User: What surface of 50S ribosomal protein L14e, from a Candidatus Aenigmatarchaeota archaeon, does this antibody Fv cover?

Target: MEVGRICRKIAGREAGKYCVVLKKIDENFVLVTGPKQVTGVKRRKCNITHLQPTEHKIEIKEEASDEEVAKALNEQGILTKLNLKMAPAHSFKNASTKGAS

Starting Fv: VH: EVQLQESGPSLVKPSQTLSLTCSVTGDSDTHHPRSWIRKFPGNKLEYMGYIDDDDNTYYHPSLKSRISITRDTSKNQYYLQLNSVTTEDTATYYCARDPPGYWGQGTSVTVSS VL: DIVLTQSPATLSVTPGDSVSLSCRASQSIGIFFHWYQQKSHESPRLLIKYAKDLESGIPSRFSGSGSGTDFTLSINSVETEDFGMYFCQQSADKIHTFGGGTKLEIK

Advisor: It mainly covers a charged, largely helical stretch from target Glu67 to Lys81. The light chain lies over target Ala70, Lys71 and Asn74, the heavy chain reaches Gln76 and Lys81, and both meet Glu75 and Thr80. All structures and outcomes here come from prediction, and none is measured. Numbering runs sequentially along each chain, not by an antibody scheme.

User: How do heavy-chain His31Lys and His32Arg do together?

Advisor: This variant scores above the start and becomes the working design. In CDR-H1, His32 rests against target Glu75 and Gln76, whereas Arg32 forms a salt bridge with Glu75. Lys31 still touches target Glu59 and Gln76, but its hydrogen bond goes to the Lys57 backbone instead of Glu59. The new charge pair plausibly helps, though neither mutation is tested alone.

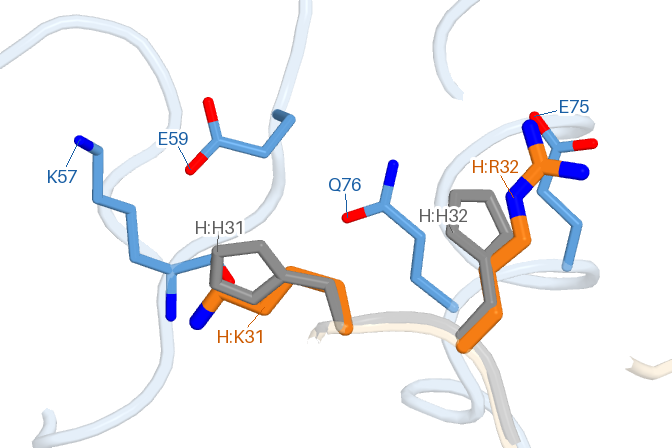
Heavy-chain His31Lys and His32Arg near target Lys57, Glu59, Glu75 and Gln76, with old side chains gray, new ones orange and target residues blue. Here and below, any dashes link polar atoms that lie close in one sampled model; the text follows the consensus of the predictions, so the two can differ.

User: What about heavy-chain Asp52Glu with Tyr58Asn?

Advisor: The pair scores far below the working design. In CDR-H2, Asp52 lies against target Lys81 and Tyr58 against Thr80, but the variant cannot be placed reliably. A longer acid may fit poorly, or the lost ring may matter.

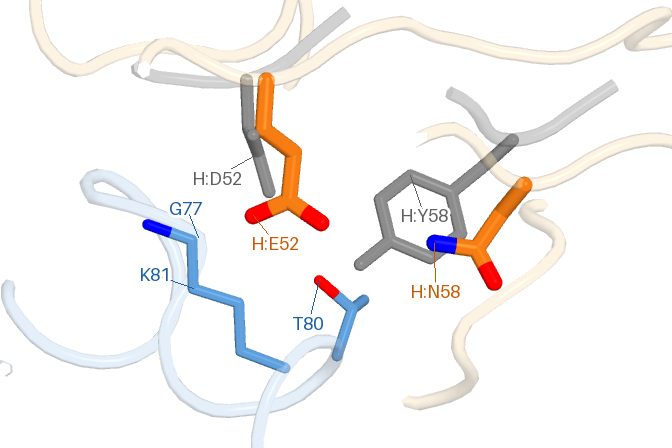
Heavy-chain Asp52Glu and Tyr58Asn beside target Gly77, Thr80 and Lys81.

User: And light-chain Ile31Ser?

Advisor: It scores far below the working design. This CDR-L1 isoleucine touches target Lys71 and Phe92, and with serine no dependable complex emerges. A small polar group probably cannot replace the hydrocarbon surface that suits a lysine stem and a phenyl ring.

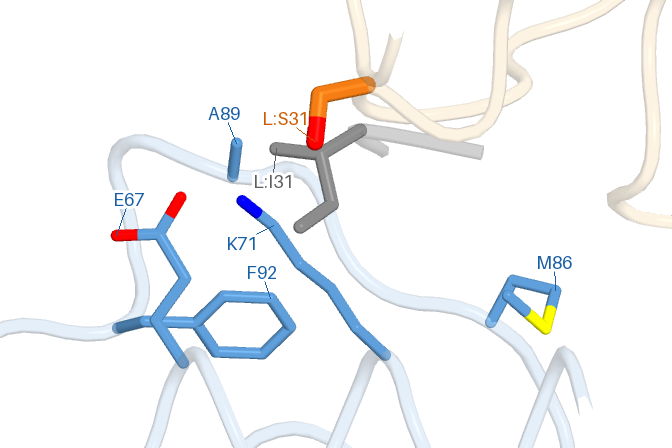
Light-chain Ile31Ser with target Lys71, Phe92 and their neighbors.

User: What does heavy-chain Asp52Gln do?

Advisor: It scores about level with the working design, so Asp52 stays. Glutamine retains the contact with target Lys81 and reaches Gly77, hydrogen-bonding to its backbone. The charge here seems dispensable, perhaps because heavy-chain Asp53 and Asp54 already pair with that lysine. Length alone is also unlikely to explain the earlier Asp52Glu variant.

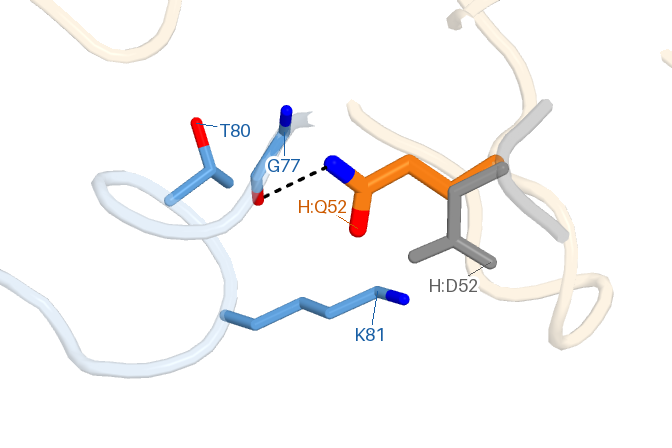
Heavy-chain Asp52Gln beside target Gly77, Thr80 and Lys81.

User: How does light-chain Tyr50Glu fare?

Advisor: Its score falls far below the working design's. This CDR-L2 tyrosine leans on target Lys71 and hydrogen-bonds to both that residue's backbone and Glu75. The variant's placement is uncertain, but glutamate removes the ring and may be repelled by target Glu75.

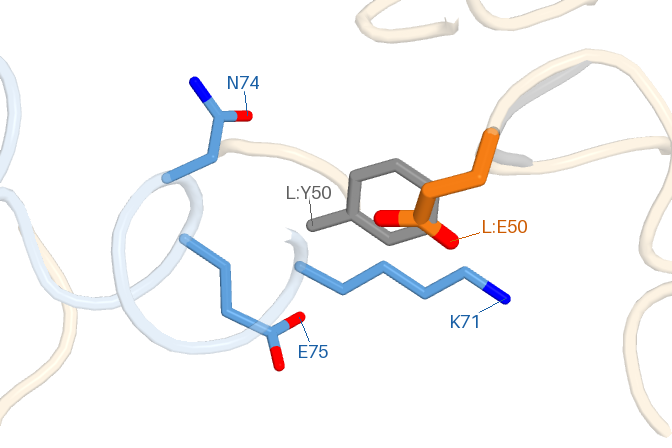
Light-chain Tyr50Glu, overlaid on the working design's pose, with target Lys71, Asn74 and Glu75.

User: What happens with light-chain Phe32Trp plus Ser91Asp?

Advisor: Together they score far below the working design. Phe32 in CDR-L1 nestles among target Ala70, Asn74, Leu79 and Met86, while Ser91 in CDR-L3 hydrogen-bonds to Asn74. No trustworthy arrangement is predicted for the variant. A larger ring or a new charge could each disturb the fit around that asparagine.

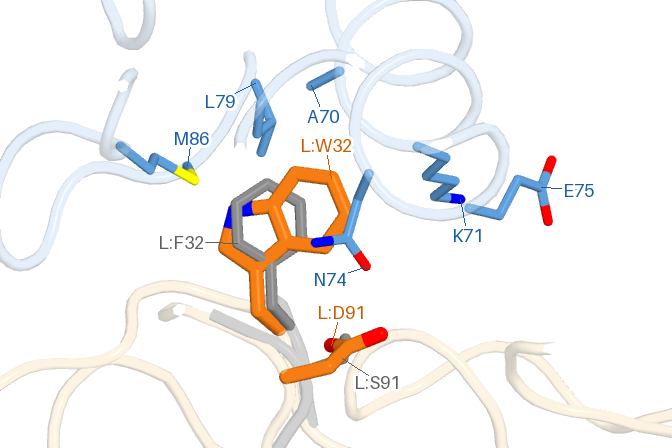
Light-chain Phe32Trp and Ser91Asp, overlaid on the working design's pose, around target Ala70, Asn74, Leu79 and Met86.

User: And heavy-chain Lys31Pro with Tyr58Trp?

Advisor: This variant scores far below the working design. Lys31 hydrogen-bonds to the target Lys57 backbone and Tyr58 touches target Thr80, but their replacements cannot be located with confidence. Proline may distort CDR-H1, or tryptophan may crowd its surroundings.

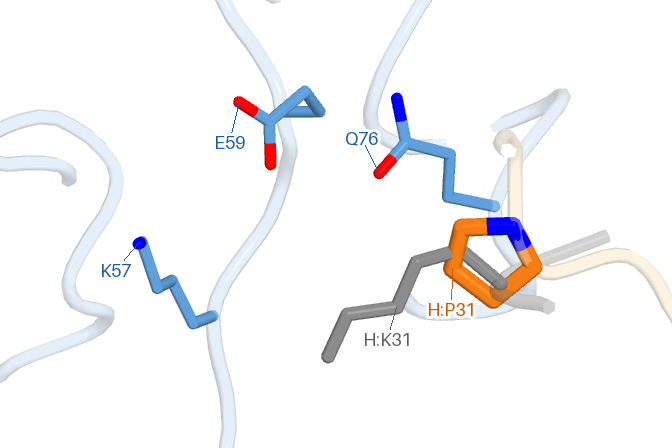
Heavy-chain Lys31Pro near target Lys57, Glu59 and Gln76.

User: What of heavy-chain Pro99Lys with light-chain Phe32Ile?

Advisor: The combination scores far below the working design. Pro99 in CDR-H3 only grazes target Glu75, whereas Phe32 fills the patch around target Ala70 and Leu79. The new complex is too uncertain to interpret. Lost aromatic packing is one possible cause, and an altered CDR-H3 shape is another.

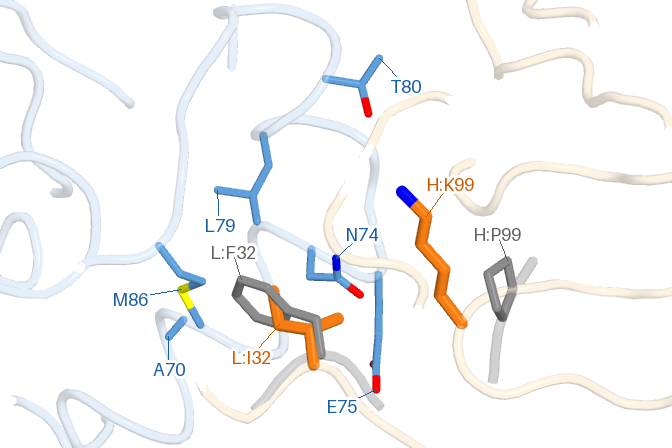
Light-chain Phe32Ile and heavy-chain Pro99Lys with target Ala70, Asn74, Glu75 and Leu79.

User: How about heavy-chain Pro33Tyr?

Advisor: It scores below the working design. This CDR-H1 proline touches target Gln76, while tyrosine meets Gly77 instead. Elsewhere, heavy-chain Asp52 loses contact with target Lys81, and light-chain Tyr50 loses its hydrogen bond to the target Lys71 backbone. The bulky ring appears to nudge the wider interface out of position.

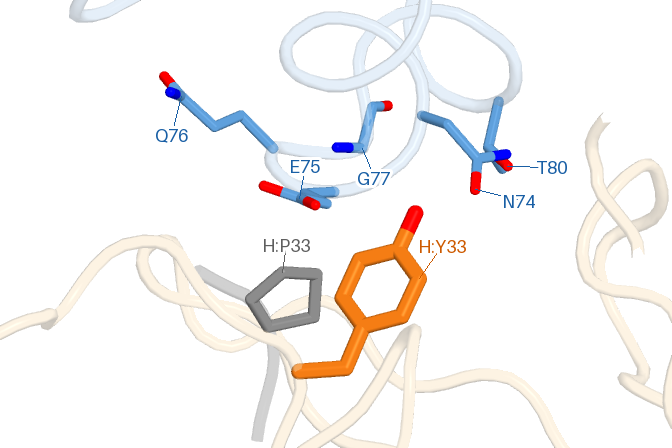
Heavy-chain Pro33Tyr near target Gln76, Gly77 and Thr80.

User: And light-chain Tyr50Leu?

Advisor: Leucine scores far below the working design. It cannot make the tyrosine hydroxyl's hydrogen bonds in the site between target Lys71 and Glu75, and the variant has no well-defined placement. Hydrophobic bulk alone seems insufficient here.

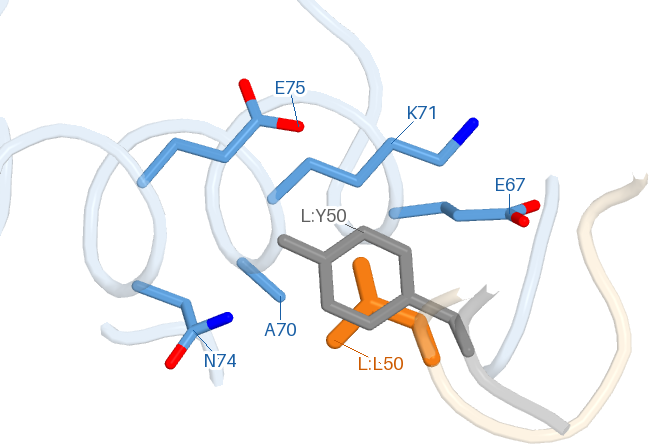
Light-chain Tyr50Leu beside target Lys71, Asn74 and Glu75.

User: What does light-chain Lys94Ser give?

Advisor: It scores above the working design and is carried forward. Both side chains at this CDR-L3 position touch target Thr80, so the contacts do not explain the gain. A short, uncharged residue may simply be easier to accommodate.

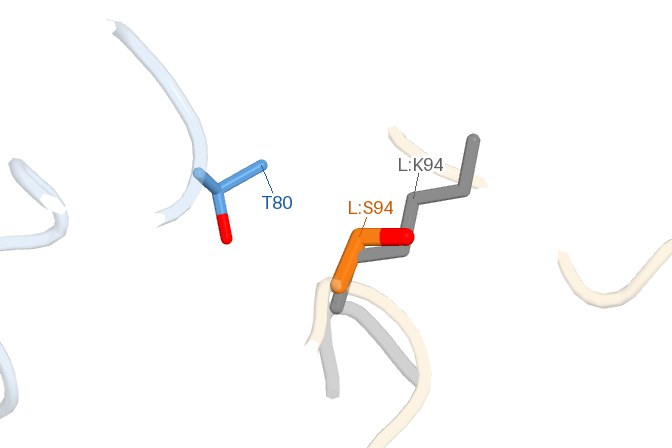
Light-chain Lys94Ser next to target Thr80.

User: How do heavy-chain Lys31Tyr and light-chain Tyr50Asp do?

Advisor: They score far below the updated working design. Light-chain Tyr50 now lies against target Lys71, Asn74 and Glu75, hydrogen-bonding to the last, and heavy-chain Lys31 sits by target Glu59. The variant's contacts cannot be assigned reliably. The result resembles Tyr50Glu, which casts suspicion on the aspartate, although the heavy-chain mutation may contribute.

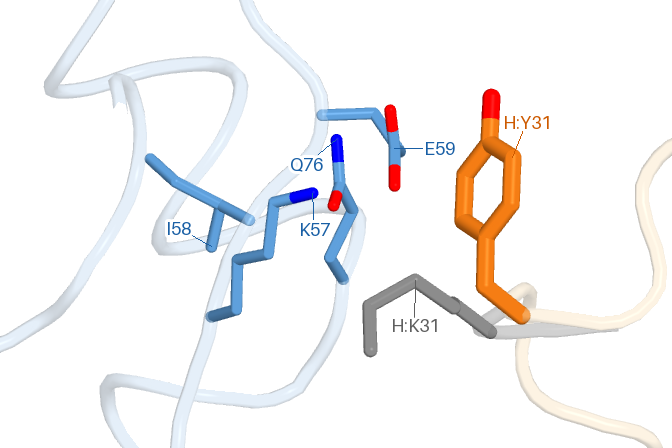
Heavy-chain Lys31Tyr near target Lys57, Ile58, Glu59 and Gln76.

User: What about light-chain Tyr50Ser?

Advisor: Serine scores below the working design. It keeps a contact with target Lys71 but gives up Asn74 and Glu75, and heavy-chain Lys31 parts from target Glu59. The drop is milder than with leucine or glutamate, perhaps because serine leaves a gap without adding an ill-fitting shape or charge.

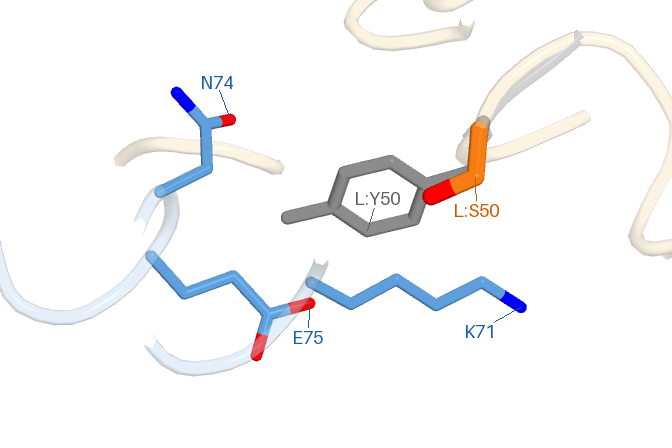
Light-chain Tyr50Ser with target Lys71, Asn74 and Glu75.

User: And light-chain Ser94Asn?

Advisor: This variant scores below the working design, so Ser94 remains. Asparagine still touches target Thr80 and even adds a hydrogen bond to it, leaving the drop unexplained by contacts. Since serine outscores both lysine and asparagine, small size may be what counts.

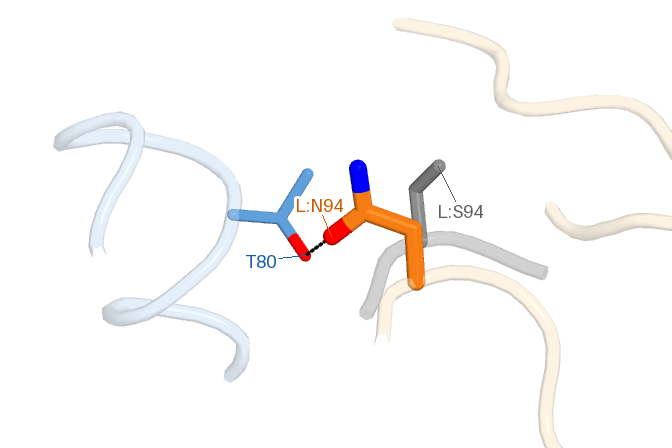
Light-chain Ser94Asn next to target Thr80.

User: How does heavy-chain Pro33Phe fare?

Advisor: It scores far below the working design. Proline here only brushes target Glu75 and Gly77, while phenylalanine presses against Gly77. Both aromatic replacements lose ground, suggesting that proline's compactness or backbone constraint matters. The contacts do not show why phenylalanine costs more than tyrosine.

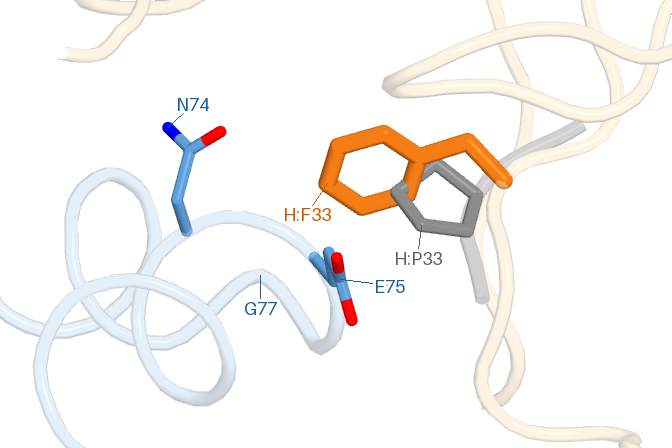
Heavy-chain Pro33Phe near target Asn74, Glu75 and Gly77.

User: What happens with heavy-chain Arg32Pro and Asp54Leu?

Advisor: The score lands far below the working design's. Arg32 forms a salt bridge with target Glu75, and Asp54 forms one with target Lys81. No credible complex is predicted, and neither replacement can pair charges. Either loss could be responsible, as could proline's effect on the loop.

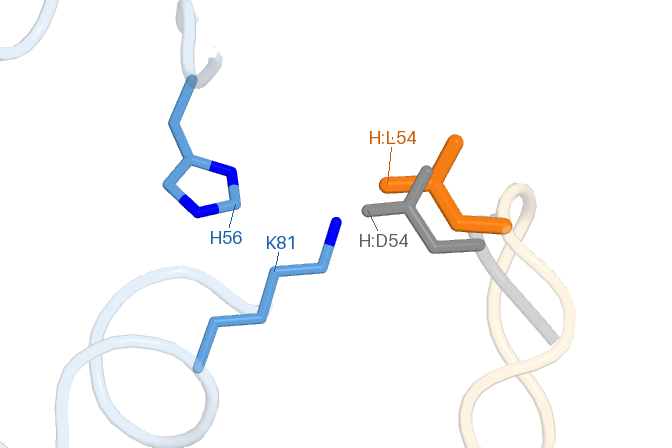
Heavy-chain Asp54Leu, overlaid on the working design's pose, with target His56 and Lys81.

User: And light-chain Phe32Ser?

Advisor: It scores far below the working design. The ring that touches target Ala70, Asn74, Leu79 and Met86 is gone, and the Fv's position becomes uncertain. Because this mutation comes alone, it points directly to the phenylalanine, probably as a cover for this mostly nonpolar patch.

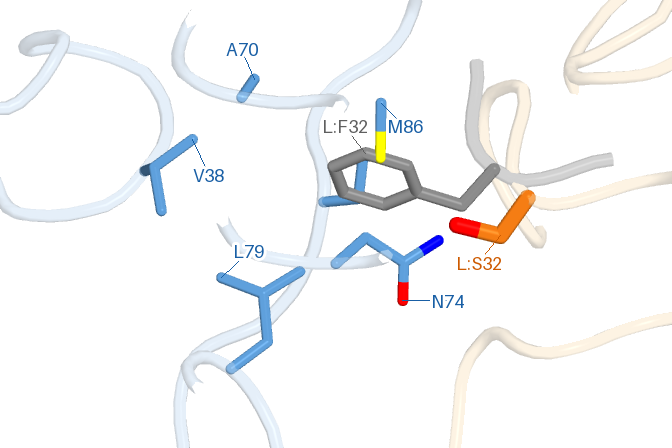
Light-chain Phe32Ser among target Val38, Ala70, Asn74, Leu79 and Met86.

User: What does light-chain Gly30Tyr do?

Advisor: It scores above the working design and is kept. This CDR-L1 glycine scarcely reaches target Met86, whereas tyrosine lies against Gln37 and Val38. Light-chain Phe32 also gains target Val38, and light-chain Tyr50 gains a hydrogen bond to target Asn74. In exchange, heavy-chain Lys31 leaves target Glu59 and Gln76, and light-chain Ile31 leaves target Phe92. The broader aromatic patch apparently outweighs those losses.

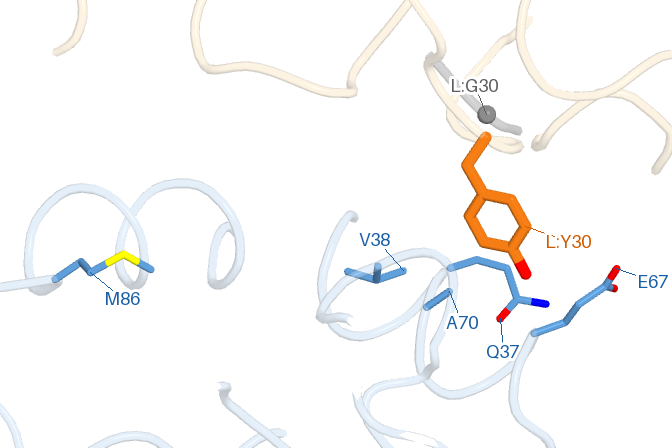
Light-chain Gly30Tyr with target Gln37, Val38 and Met86.

User: Which design is best overall?

Advisor: The one carrying heavy-chain His31Lys and His32Arg with light-chain Gly30Tyr and Lys94Ser. It scores far above the start, and its interface is predicted with confidence.

Its sequence: VH: EVQLQESGPSLVKPSQTLSLTCSVTGDSDTKRPRSWIRKFPGNKLEYMGYIDDDDNTYYHPSLKSRISITRDTSKNQYYLQLNSVTTEDTATYYCARDPPGYWGQGTSVTVSS VL: DIVLTQSPATLSVTPGDSVSLSCRASQSIYIFFHWYQQKSHESPRLLIKYAKDLESGIPSRFSGSGSGTDFTLSINSVETEDFGMYFCQQSADSIHTFGGGTKLEIK

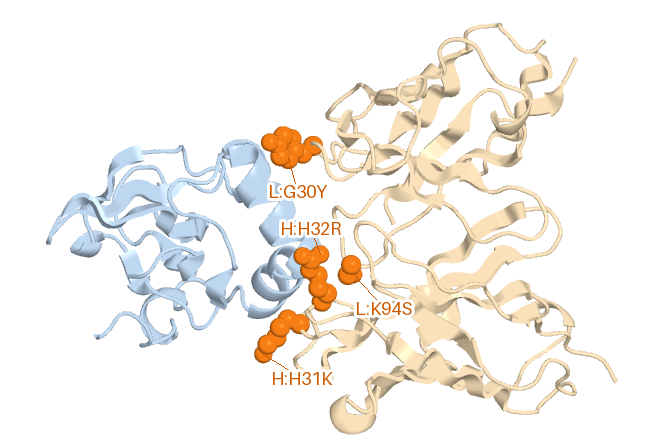
The whole final complex, with the target pale blue, the binder pale orange and side chains that differ from the start as orange spheres.

User: So what does this target want from a binder?

Advisor: The predictions favor an aromatic, hydrophobic light-chain center. Tyr30 covers target Gln37 and Val38, Ile31 meets target Lys71, and Phe32 sits among target Val38, Ala70, Asn74 and Leu79. Light-chain Tyr50 supplies both a ring and a hydrogen bond, joining light-chain Ser91 at target Asn74.

Complementary charges surround that center in the model, though their individual worth is not isolated. Heavy-chain Arg32 pairs with target Glu75, heavy-chain Asp53 and Asp54 with target Lys81, and light-chain Lys52 and Asp53 with target Glu67 and Lys71. Heavy-chain Tyr50 and Tyr58 cover target Thr80, and heavy-chain position 52 accepts aspartate or glutamine.

The predictions also favor serine at light-chain 94 and proline over aromatic rings at heavy-chain 33. They disfavor shrinking light-chain Ile31 or Phe32 to serine, and replacing light-chain Tyr50 with an acidic, aliphatic or small residue. An extra hydrogen bond alone does not assure better predicted binding.